# Editing a nanobody against a DUF2007 domain-containing protein

The target is a DUF2007 domain-containing protein from Bacteroidaceae.

Target sequence: MEENVFESLVEVFRGNLWEAELIKGLLESAGVESMIKDETLSAVTSPYANMGGNVLVLVNKEEEVYAKEVVARRSV

Starting nanobody, numbered sequentially along the chain: QVQLVESGGGLVQAEGSLRLSCLVSGDISSAKWMGWYRQAPGKQREFVARILSNGAIHYADSVRGRFTISKDNSKKTLYLQMGSLQPEDTAVYYCRLRSSRSYWGQGTQVTVSS

Folding the sequences together gives this model.
């Protein structure tokens, strides 16, 4: 499953959907494949639902350090 | 099928240089990018550098300014020029080609002694 790059996923960003989609675009432009996991629906079934959105950006663990560098350096 | 073979690893003194090569056999016309990863003993494999099909080049912060990735399409060879090597650069270095799937080489050992 390494060819799909999501075999060993780690979180590198969490926020609302708009932020997550921006982060995914930055990562993909740097060759880092990423997955959006929208946990907002899961939060709807929780008594502590997240008011600010709960959308994750996940990458393969071998990209984790670099992906976090990309996220940290982003210009808004 | 696509096969990747790394070479150029070895033992080198700190502050030294090495040039890694990755010879690709098979069809590379659909490659989205090619790059280098490394795995130090007891650590997870990590990104080093990649070159995208549009020519964009990206480096991990730990190697930027010291390493240079390049390719020669006529020779189907990817290169990693490593300069100012430090003991923490000691690792097995892997070549990777990404298309519809990933292809990996067997790796080449780089050992940097103090």
């Amino acid at each position: 499953m390494e060819e799909n790059v999501f075999e060993s996923l780690v979180e590198v960003f969490r926020g609302n959907l708009w932020e997550a989609e921006l982060i995914k675009g930055l990562l993909e432009s740097a060759g880092v494949e990423s997955m959006i996991k929208d946990e907002t629906l899961s939060a709807v079934t929780s008594p502590y639902a997240n008011m600010g959105g709960n959308v994750l950006v996940l990458v393969n663990k071998e990209e984790e350090v670099y992906a976090k560098e990309v996220v940290a350096r982003r210009s808004v | 099928q696509v096969q990747l073979v790394e070479s150029g690893g070895g033992l080198v003194q700190a502050e030294g240089s090495l040039r890694l090569s990755c010879l690709v056999s098979g069809d590379i016309s659909s490659a989205k990018w090619m790059g280098w990863y490394r795995q130090a003993p007891g650590k997870q494999r990590e990104f080093v550098a990649r070159i995208l099909s549009n020519g964009a080049i990206h480096y991990a912060d730990s190697v930027r300014g010291r390493f240079t990735i390049s390719k020669d399409n006529s020779k189907k060879t990817l290169y990693l020029q490593m300069g100012s090597l430090q003991p923490e650069d000691t690792a097995v270095y892997y070549c990777r080609l990404r298309s519809s799937r990933s292809y990996w080489g067997q790796g080449t050992q780089v050992t940097v002694s103090s």

All structures and binding outcomes here are predictions from modelled interfaces, not measurements.

## A56P

Binder A56, in CDR2, has no stable contact with the target. With A56P, the binder ends up with about the same predicted binding. Proline makes no lasting contact either, which probably explains the indifference. The starting design remains the reference.

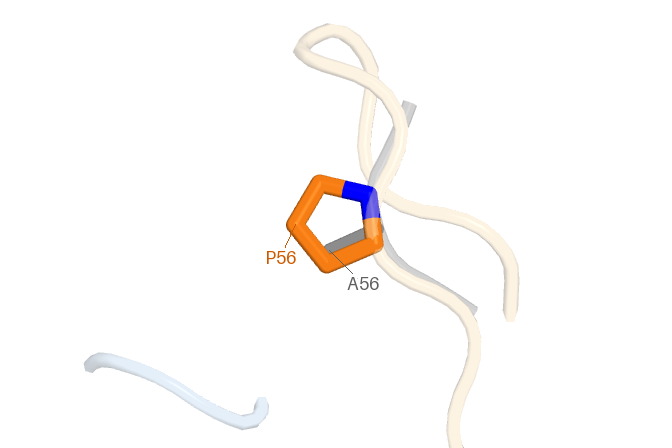
A56P, with no target residue near enough to draw; close-ups show old side chains in gray, new ones in orange and target residues in blue. Throughout, dashed lines are the polar contacts of just the one model drawn; the text counts only contacts that most of the models share.

## R50T

R50, in CDR2, lies against target G31, hydrogen-bonds to its backbone and forms a salt bridge with target E63. Modelling suggests that R50T costs the binder much of its affinity. No reliable pose emerges, likely because threonine has neither arginine's reach nor its charge. The reference stands.

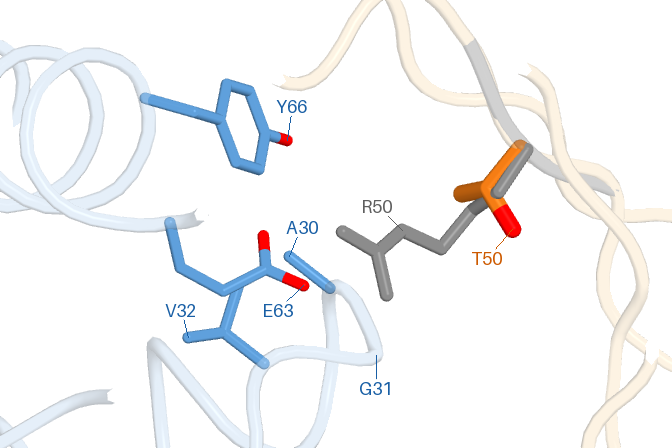
R50T, overlaid on the reference pose, with target A30, G31, V32, E63 and Y66.

## L52T, Y59L, R101K, S102N

In CDR2, L52 grazes target S29 and G31, and Y59 grazes Y66. In CDR3, R101 has no stable contact and S102 brushes target E3. Edited this way, the binder is expected to bind far less strongly. T52 loses touch, L59 still grazes target Y66, K101 brushes E2, and N102 brushes E2 and V5. These faint changes do not explain the drop. None of the edits is kept.

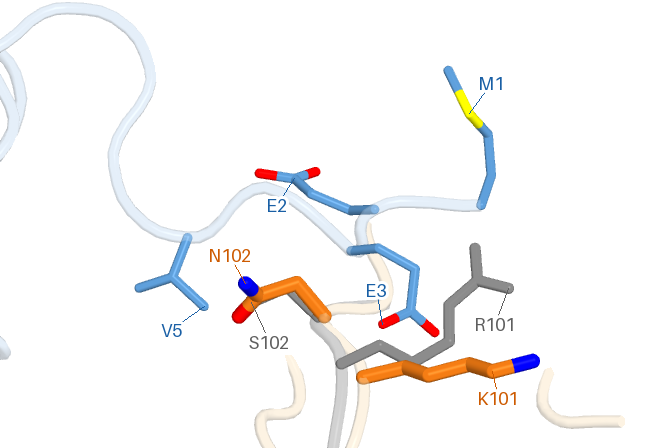
R101K and S102N with target M1, E2, E3 and V5.

## A56P, H58F, S102K, Y103F

H58, in CDR2, rests on target A30 and hydrogen-bonds to Y66. S102 brushes target E3, while A56 and CDR3's Y103 have no stable contacts. The affinity prediction is an improvement over the reference.

P56 stays clear of the target, and F58 keeps the A30 contact without the hydrogen bond. K102 pairs backbones with target E3, packs against V5, hydrogen-bonds to its backbone and forms a salt bridge with E62. F103 meets target E2. Binder W33 gains contacts with target G31 and E33, and binder R50's hydrogen bond moves from G31 to A30.

A closer fit of CDR3 to the acidic N-terminus plausibly helps, though no single edit can be credited. All four enter the new reference.

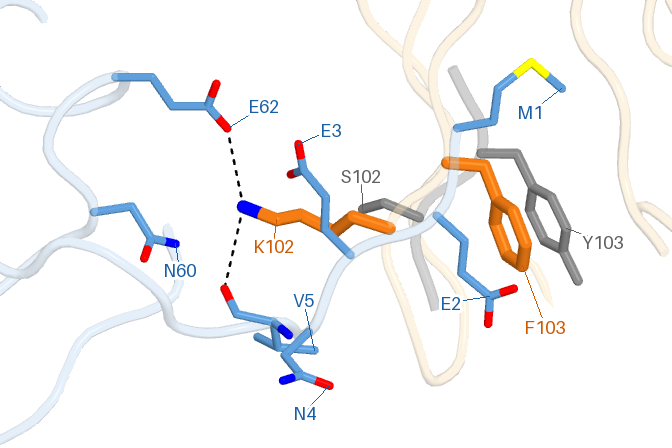
S102K and Y103F with target M1, E2, E3, N4, V5, N60 and E62.

## R50D, F58Y, R96T, S100G

R50 contacts target A30, G31 and E63, and F58 rests on A30. In CDR3, R96 forms salt bridges with target E3 and E62, and S100 grazes V5. With these edits, the binder ends up with far worse predicted binding. The model cannot place it reliably. Removing two positive charges and adding a negative one probably suits this acidic surface poorly. The reference is unchanged.

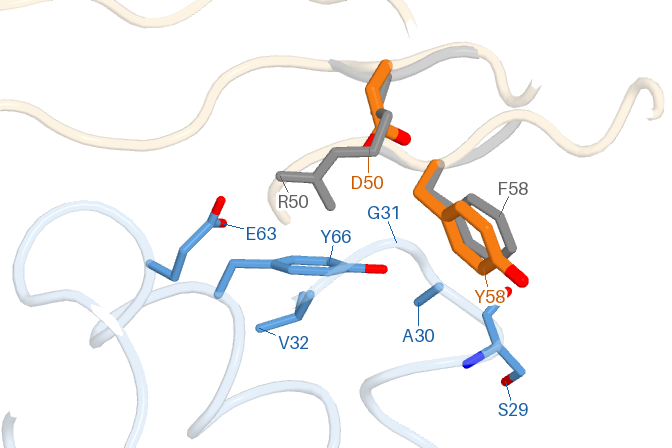
R50D and F58Y, overlaid on the reference pose, with target S29, A30, G31, V32, E63 and Y66.

## Y59R, R98K, S100R, R101K

Y59 and S100 graze target Y66 and V5, respectively. CDR3's R98 lies against target V5 and forms a salt bridge with E33. R101 now lies along target E2, E3 and N4, with a salt bridge to E2 and a hydrogen bond to N4. Modelling suggests a large loss of affinity. The pose is uncertain despite the added positive charge, so side-chain shape and placement seem to matter too. The edits are dropped.

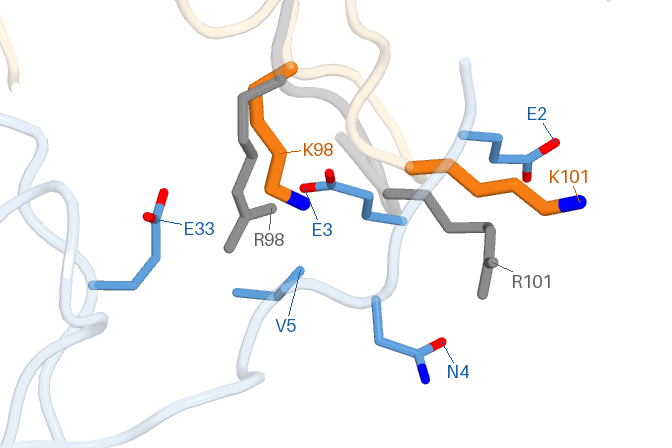
R101K and R98K, overlaid on the reference pose, with target E2, E3, N4, V5 and E33.

## R50L, Y59F, R101K, F103L

R50 bridges to target E63, Y59 grazes Y66, R101 engages E2 through N4, and F103 rests on E2. So edited, the binder is expected to bind much more weakly. No dependable pose is found. Leucine cannot replace R50's polar bonds, a likely contributor among the four changes. The reference holds.

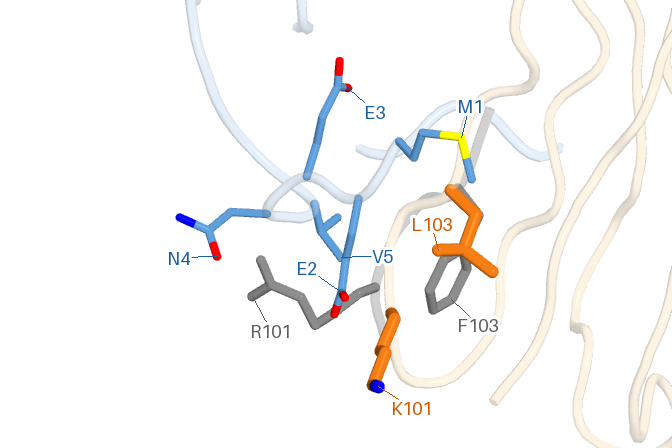
R101K and F103L, overlaid on the reference pose, with target M1, E2, E3, N4 and V5.

## R96K

R96 forms salt bridges with target E3 and E62. For R96K, the predicted affinity improves on the reference. Lysine keeps both bridges, while binder K102 gains packing against target E3 and gives up its bridge to E62. The slimmer cation may fit better between these glutamates, but the contacts do not settle the reason. This design becomes the reference.

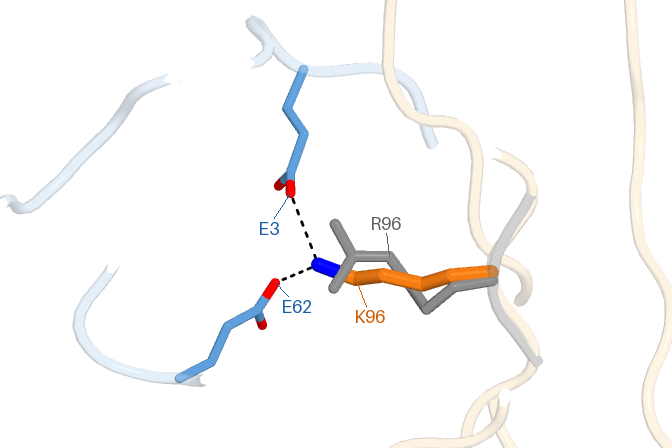
R96K with target E3 and E62.

## R50D, F58P, Y59N, R101Y

R50 contacts target A30, G31 and E63, F58 rests on A30, Y59 grazes Y66, and R101 bonds with E2 and N4. With this set, the binder ends up binding far worse in the model. Its placement is unresolved. Aspartate could repel target E63, tyrosine cannot form a salt bridge with E2, and proline may distort the binder's strand. Nothing is carried forward.

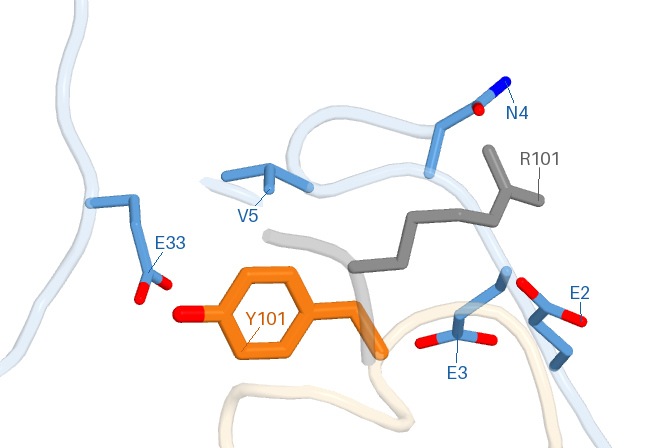
R101Y, overlaid on the reference pose, with target E2, E3, N4, V5 and E33.

## R50Q

R50 hydrogen-bonds to the backbone of target A30, lies against G31 and pairs with E63. Modelling suggests that affinity falls sharply upon R50Q. No trustworthy pose results. Glutamine can donate hydrogen bonds but is neutral and shorter, so polarity alone appears insufficient. R50 stays.

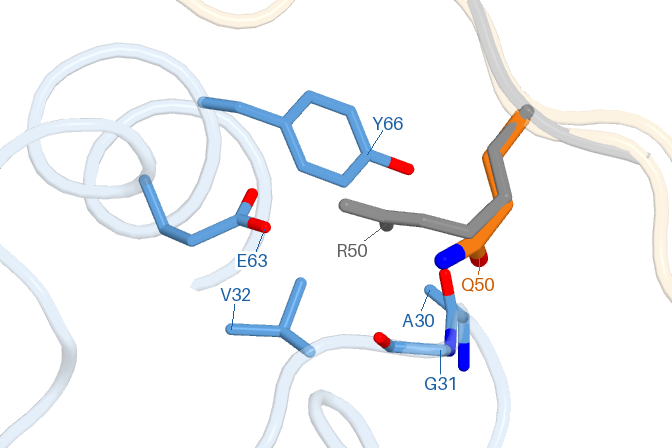
R50Q, overlaid on the reference pose, with target A30, G31, V32, E63 and Y66.

## L52I, F58M, Y59H, F103L

L52 skims target S29 through G31, F58 rests on A30, Y59 grazes Y66, and F103 rests on E2. Given these edits, the binder is expected to bind far less strongly. Each replacement keeps the same partners, so the contacts offer no explanation, though the two lost phenylalanine rings may matter. The reference stands.

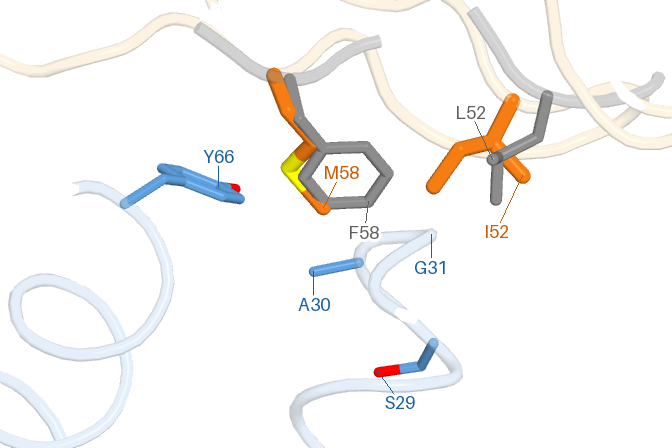
F58M and L52I with target S29, A30, G31 and Y66.

## K96R, R98L, K102R, F103Y

K96 bridges target E3 and E62, and F103 rests on E2. R98 and K102 both touch target V5 and form salt bridges with E33, and K102 also bonds to the E3 and V5 backbones. The affinity prediction is a steep decline from the reference.

R96 and Y103 keep the same partners. L98 retains the packing but has no charge. R102 still pairs backbones with target E3, but loses the V5 hydrogen bond and bridges to E62 and E63 instead of E33. Binder W33 also loses its hydrogen bond to target E33. Stripping that glutamate of polar partners is a plausible cause, alongside undoing R96K. The edits are discarded.

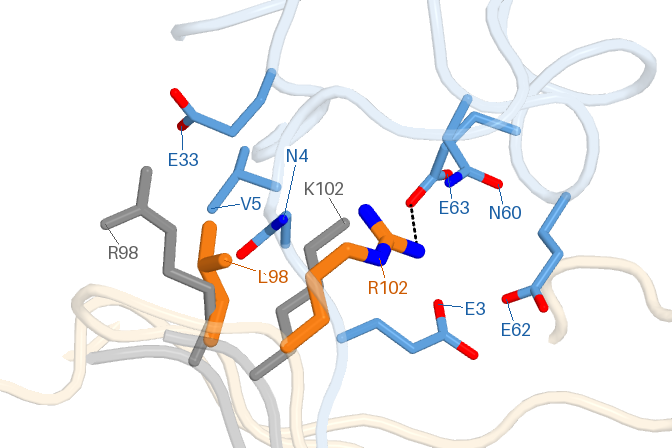
K102R and R98L with target E3, N4, V5, E33, N60, E62 and E63.

## K96N

K96 pairs with target E3 and E62. With K96N, the binder ends up with much worse predicted binding. Asparagine makes no stable contact. Binder K102 picks up target E62 but loses its E33 bridge, V5 hydrogen bond and E3 packing. A long cation at 96 seems to satisfy both glutamates and free K102 to bond elsewhere. K96 stays.

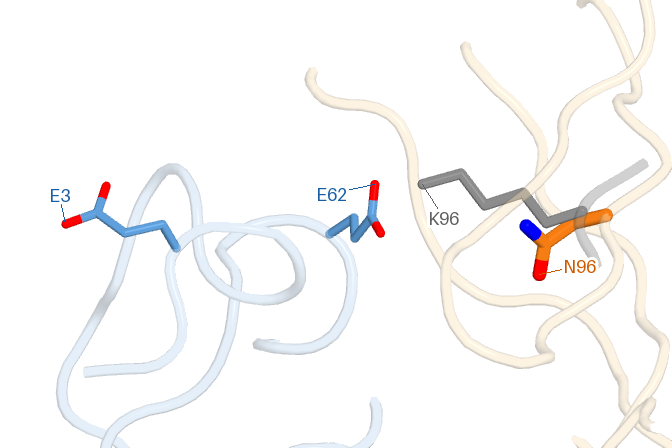
K96N with target E3 and E62.

## R50K, F58L, Y59L, R101Y

R50 engages target A30, G31 and E63, F58 rests on A30, Y59 grazes Y66, and R101 bonds with E2 and N4. Modelling suggests that this design loses a great deal of affinity. The pose is unreliable. Lysine keeps the charge at 50 but may not bond to backbone and glutamate at once, though the other edits could equally be responsible. The reference is retained.

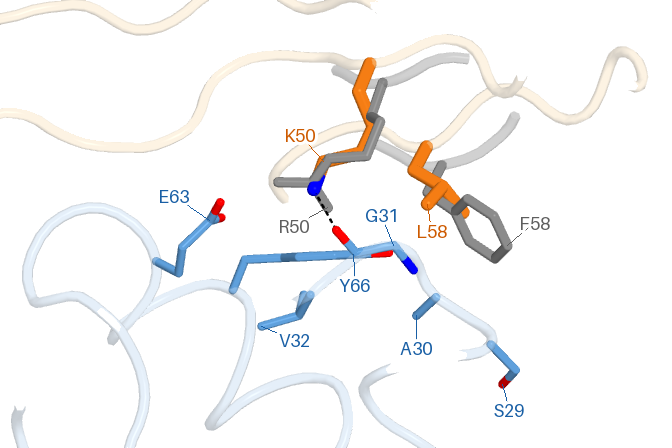
R50K and F58L with target S29, A30, G31, V32, E63 and Y66.

## R50F, F58T, R101H, F103G

R50 and R101 form salt bridges with target E63 and E2, while F58 and F103 rest on A30 and E2. Edited this way, the binder is expected to bind much less strongly. The model settles on no clear pose, probably because two charges and two packing rings go together. None of the edits is adopted.

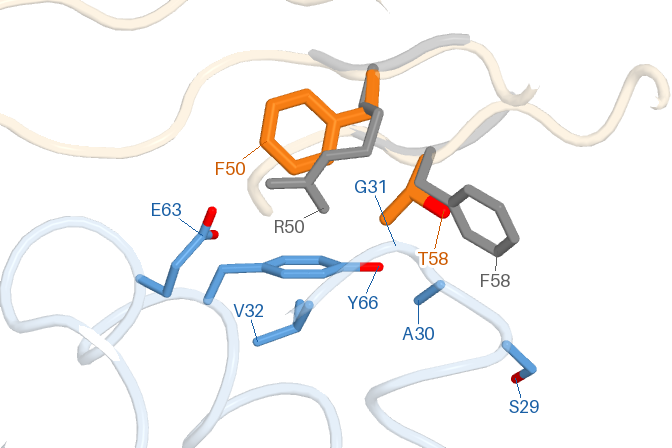
R50F and F58T, overlaid on the reference pose, with target S29, A30, G31, V32, E63 and Y66.

## R50D, L52I, Y59Q, R98K

R50 pairs with target E63, L52 skims S29 through G31, Y59 grazes Y66, and R98 contacts V5 and E33. The predicted affinity falls far below the reference. No credible pose is obtained. Charge reversal beside target E63 is a likely contributor, but it is not isolated. The reference is unchanged.

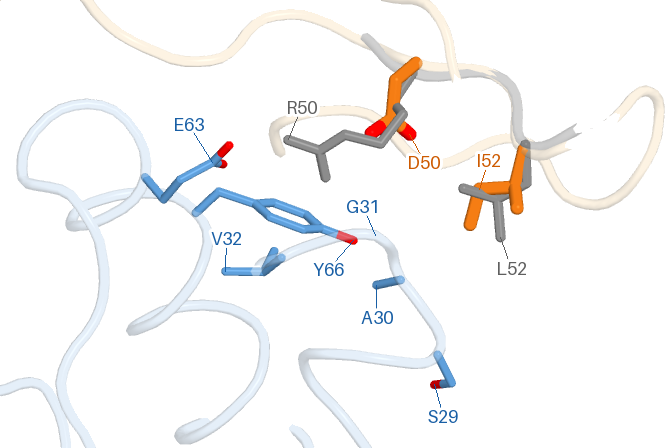
R50D and L52I, overlaid on the reference pose, with target S29, A30, G31, V32, E63 and Y66.

## R98K

R98 lies against target V5 and E33 and forms a salt bridge with E33. With R98K, the binder ends up with far worse predicted binding. Lysine keeps both E33 interactions but leaves target V5. Binder W33 and K102 lose their hydrogen bonds to target E33 and V5, respectively, and binder K96 loses its bridge to E3. Arginine's broad guanidinium group may hold this network together. R98 stays.

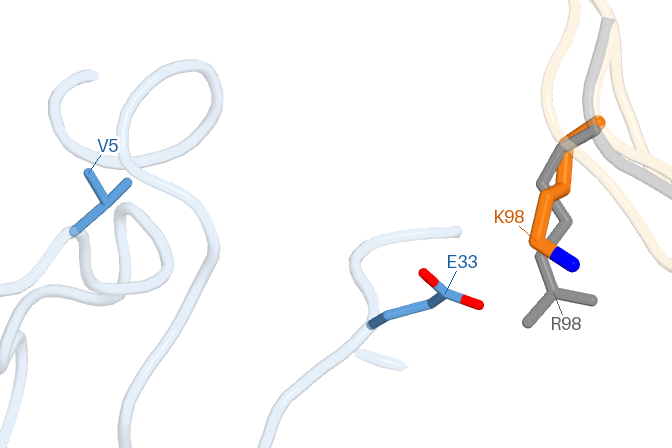
R98K with target V5 and E33.

## The final design and what the predictions favor

The best design carries A56P, H58F, R96K, S102K and Y103F. It is predicted to bind better than the start, with a confidently modelled interface.

Final sequence: QVQLVESGGGLVQAEGSLRLSCLVSGDISSAKWMGWYRQAPGKQREFVARILSNGPIFYADSVRGRFTISKDNSKKTLYLQMGSLQPEDTAVYYCKLRSSRKFWGQGTQVTVSS

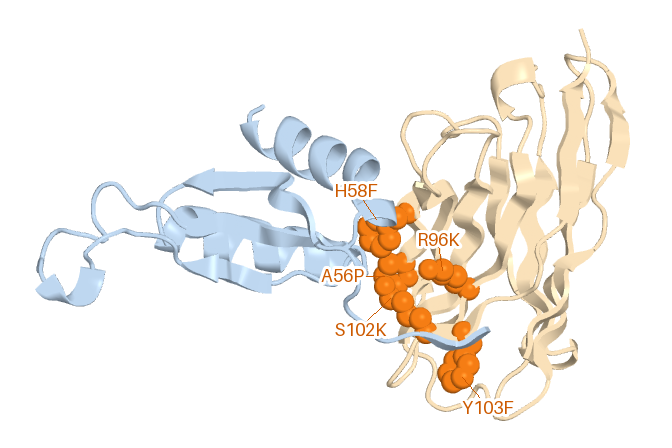
The final complex, with the target pale blue, the binder pale orange and side chains that differ from the start as orange spheres.

The predictions favor particular cations placed against the target's glutamates. Single edits support arginine at binder 50, for target E63 and the A30 backbone, and arginine at 98, for target E33 and V5. At 96, between target E3 and E62, lysine outperforms arginine, and asparagine fares far worse.

Binder R101, K102 and F103 line the target's N-terminus, and F58 covers target A30. These choices are supported only by grouped edits, as is keeping Y59. Position 56 tolerates alanine or proline.

The rest of the interface goes untested. Binder W33 meets target G31 and E33, while framework Y37, R45 and F47 gather around E62, E63 and Y66. Binder D61 pairs with target R73, and W104 bonds with M1 and E3.

The predictions argue against neutral or acidic replacements at the salt-bridging positions, against adding positive charge indiscriminately, and against treating lysine and arginine as interchangeable.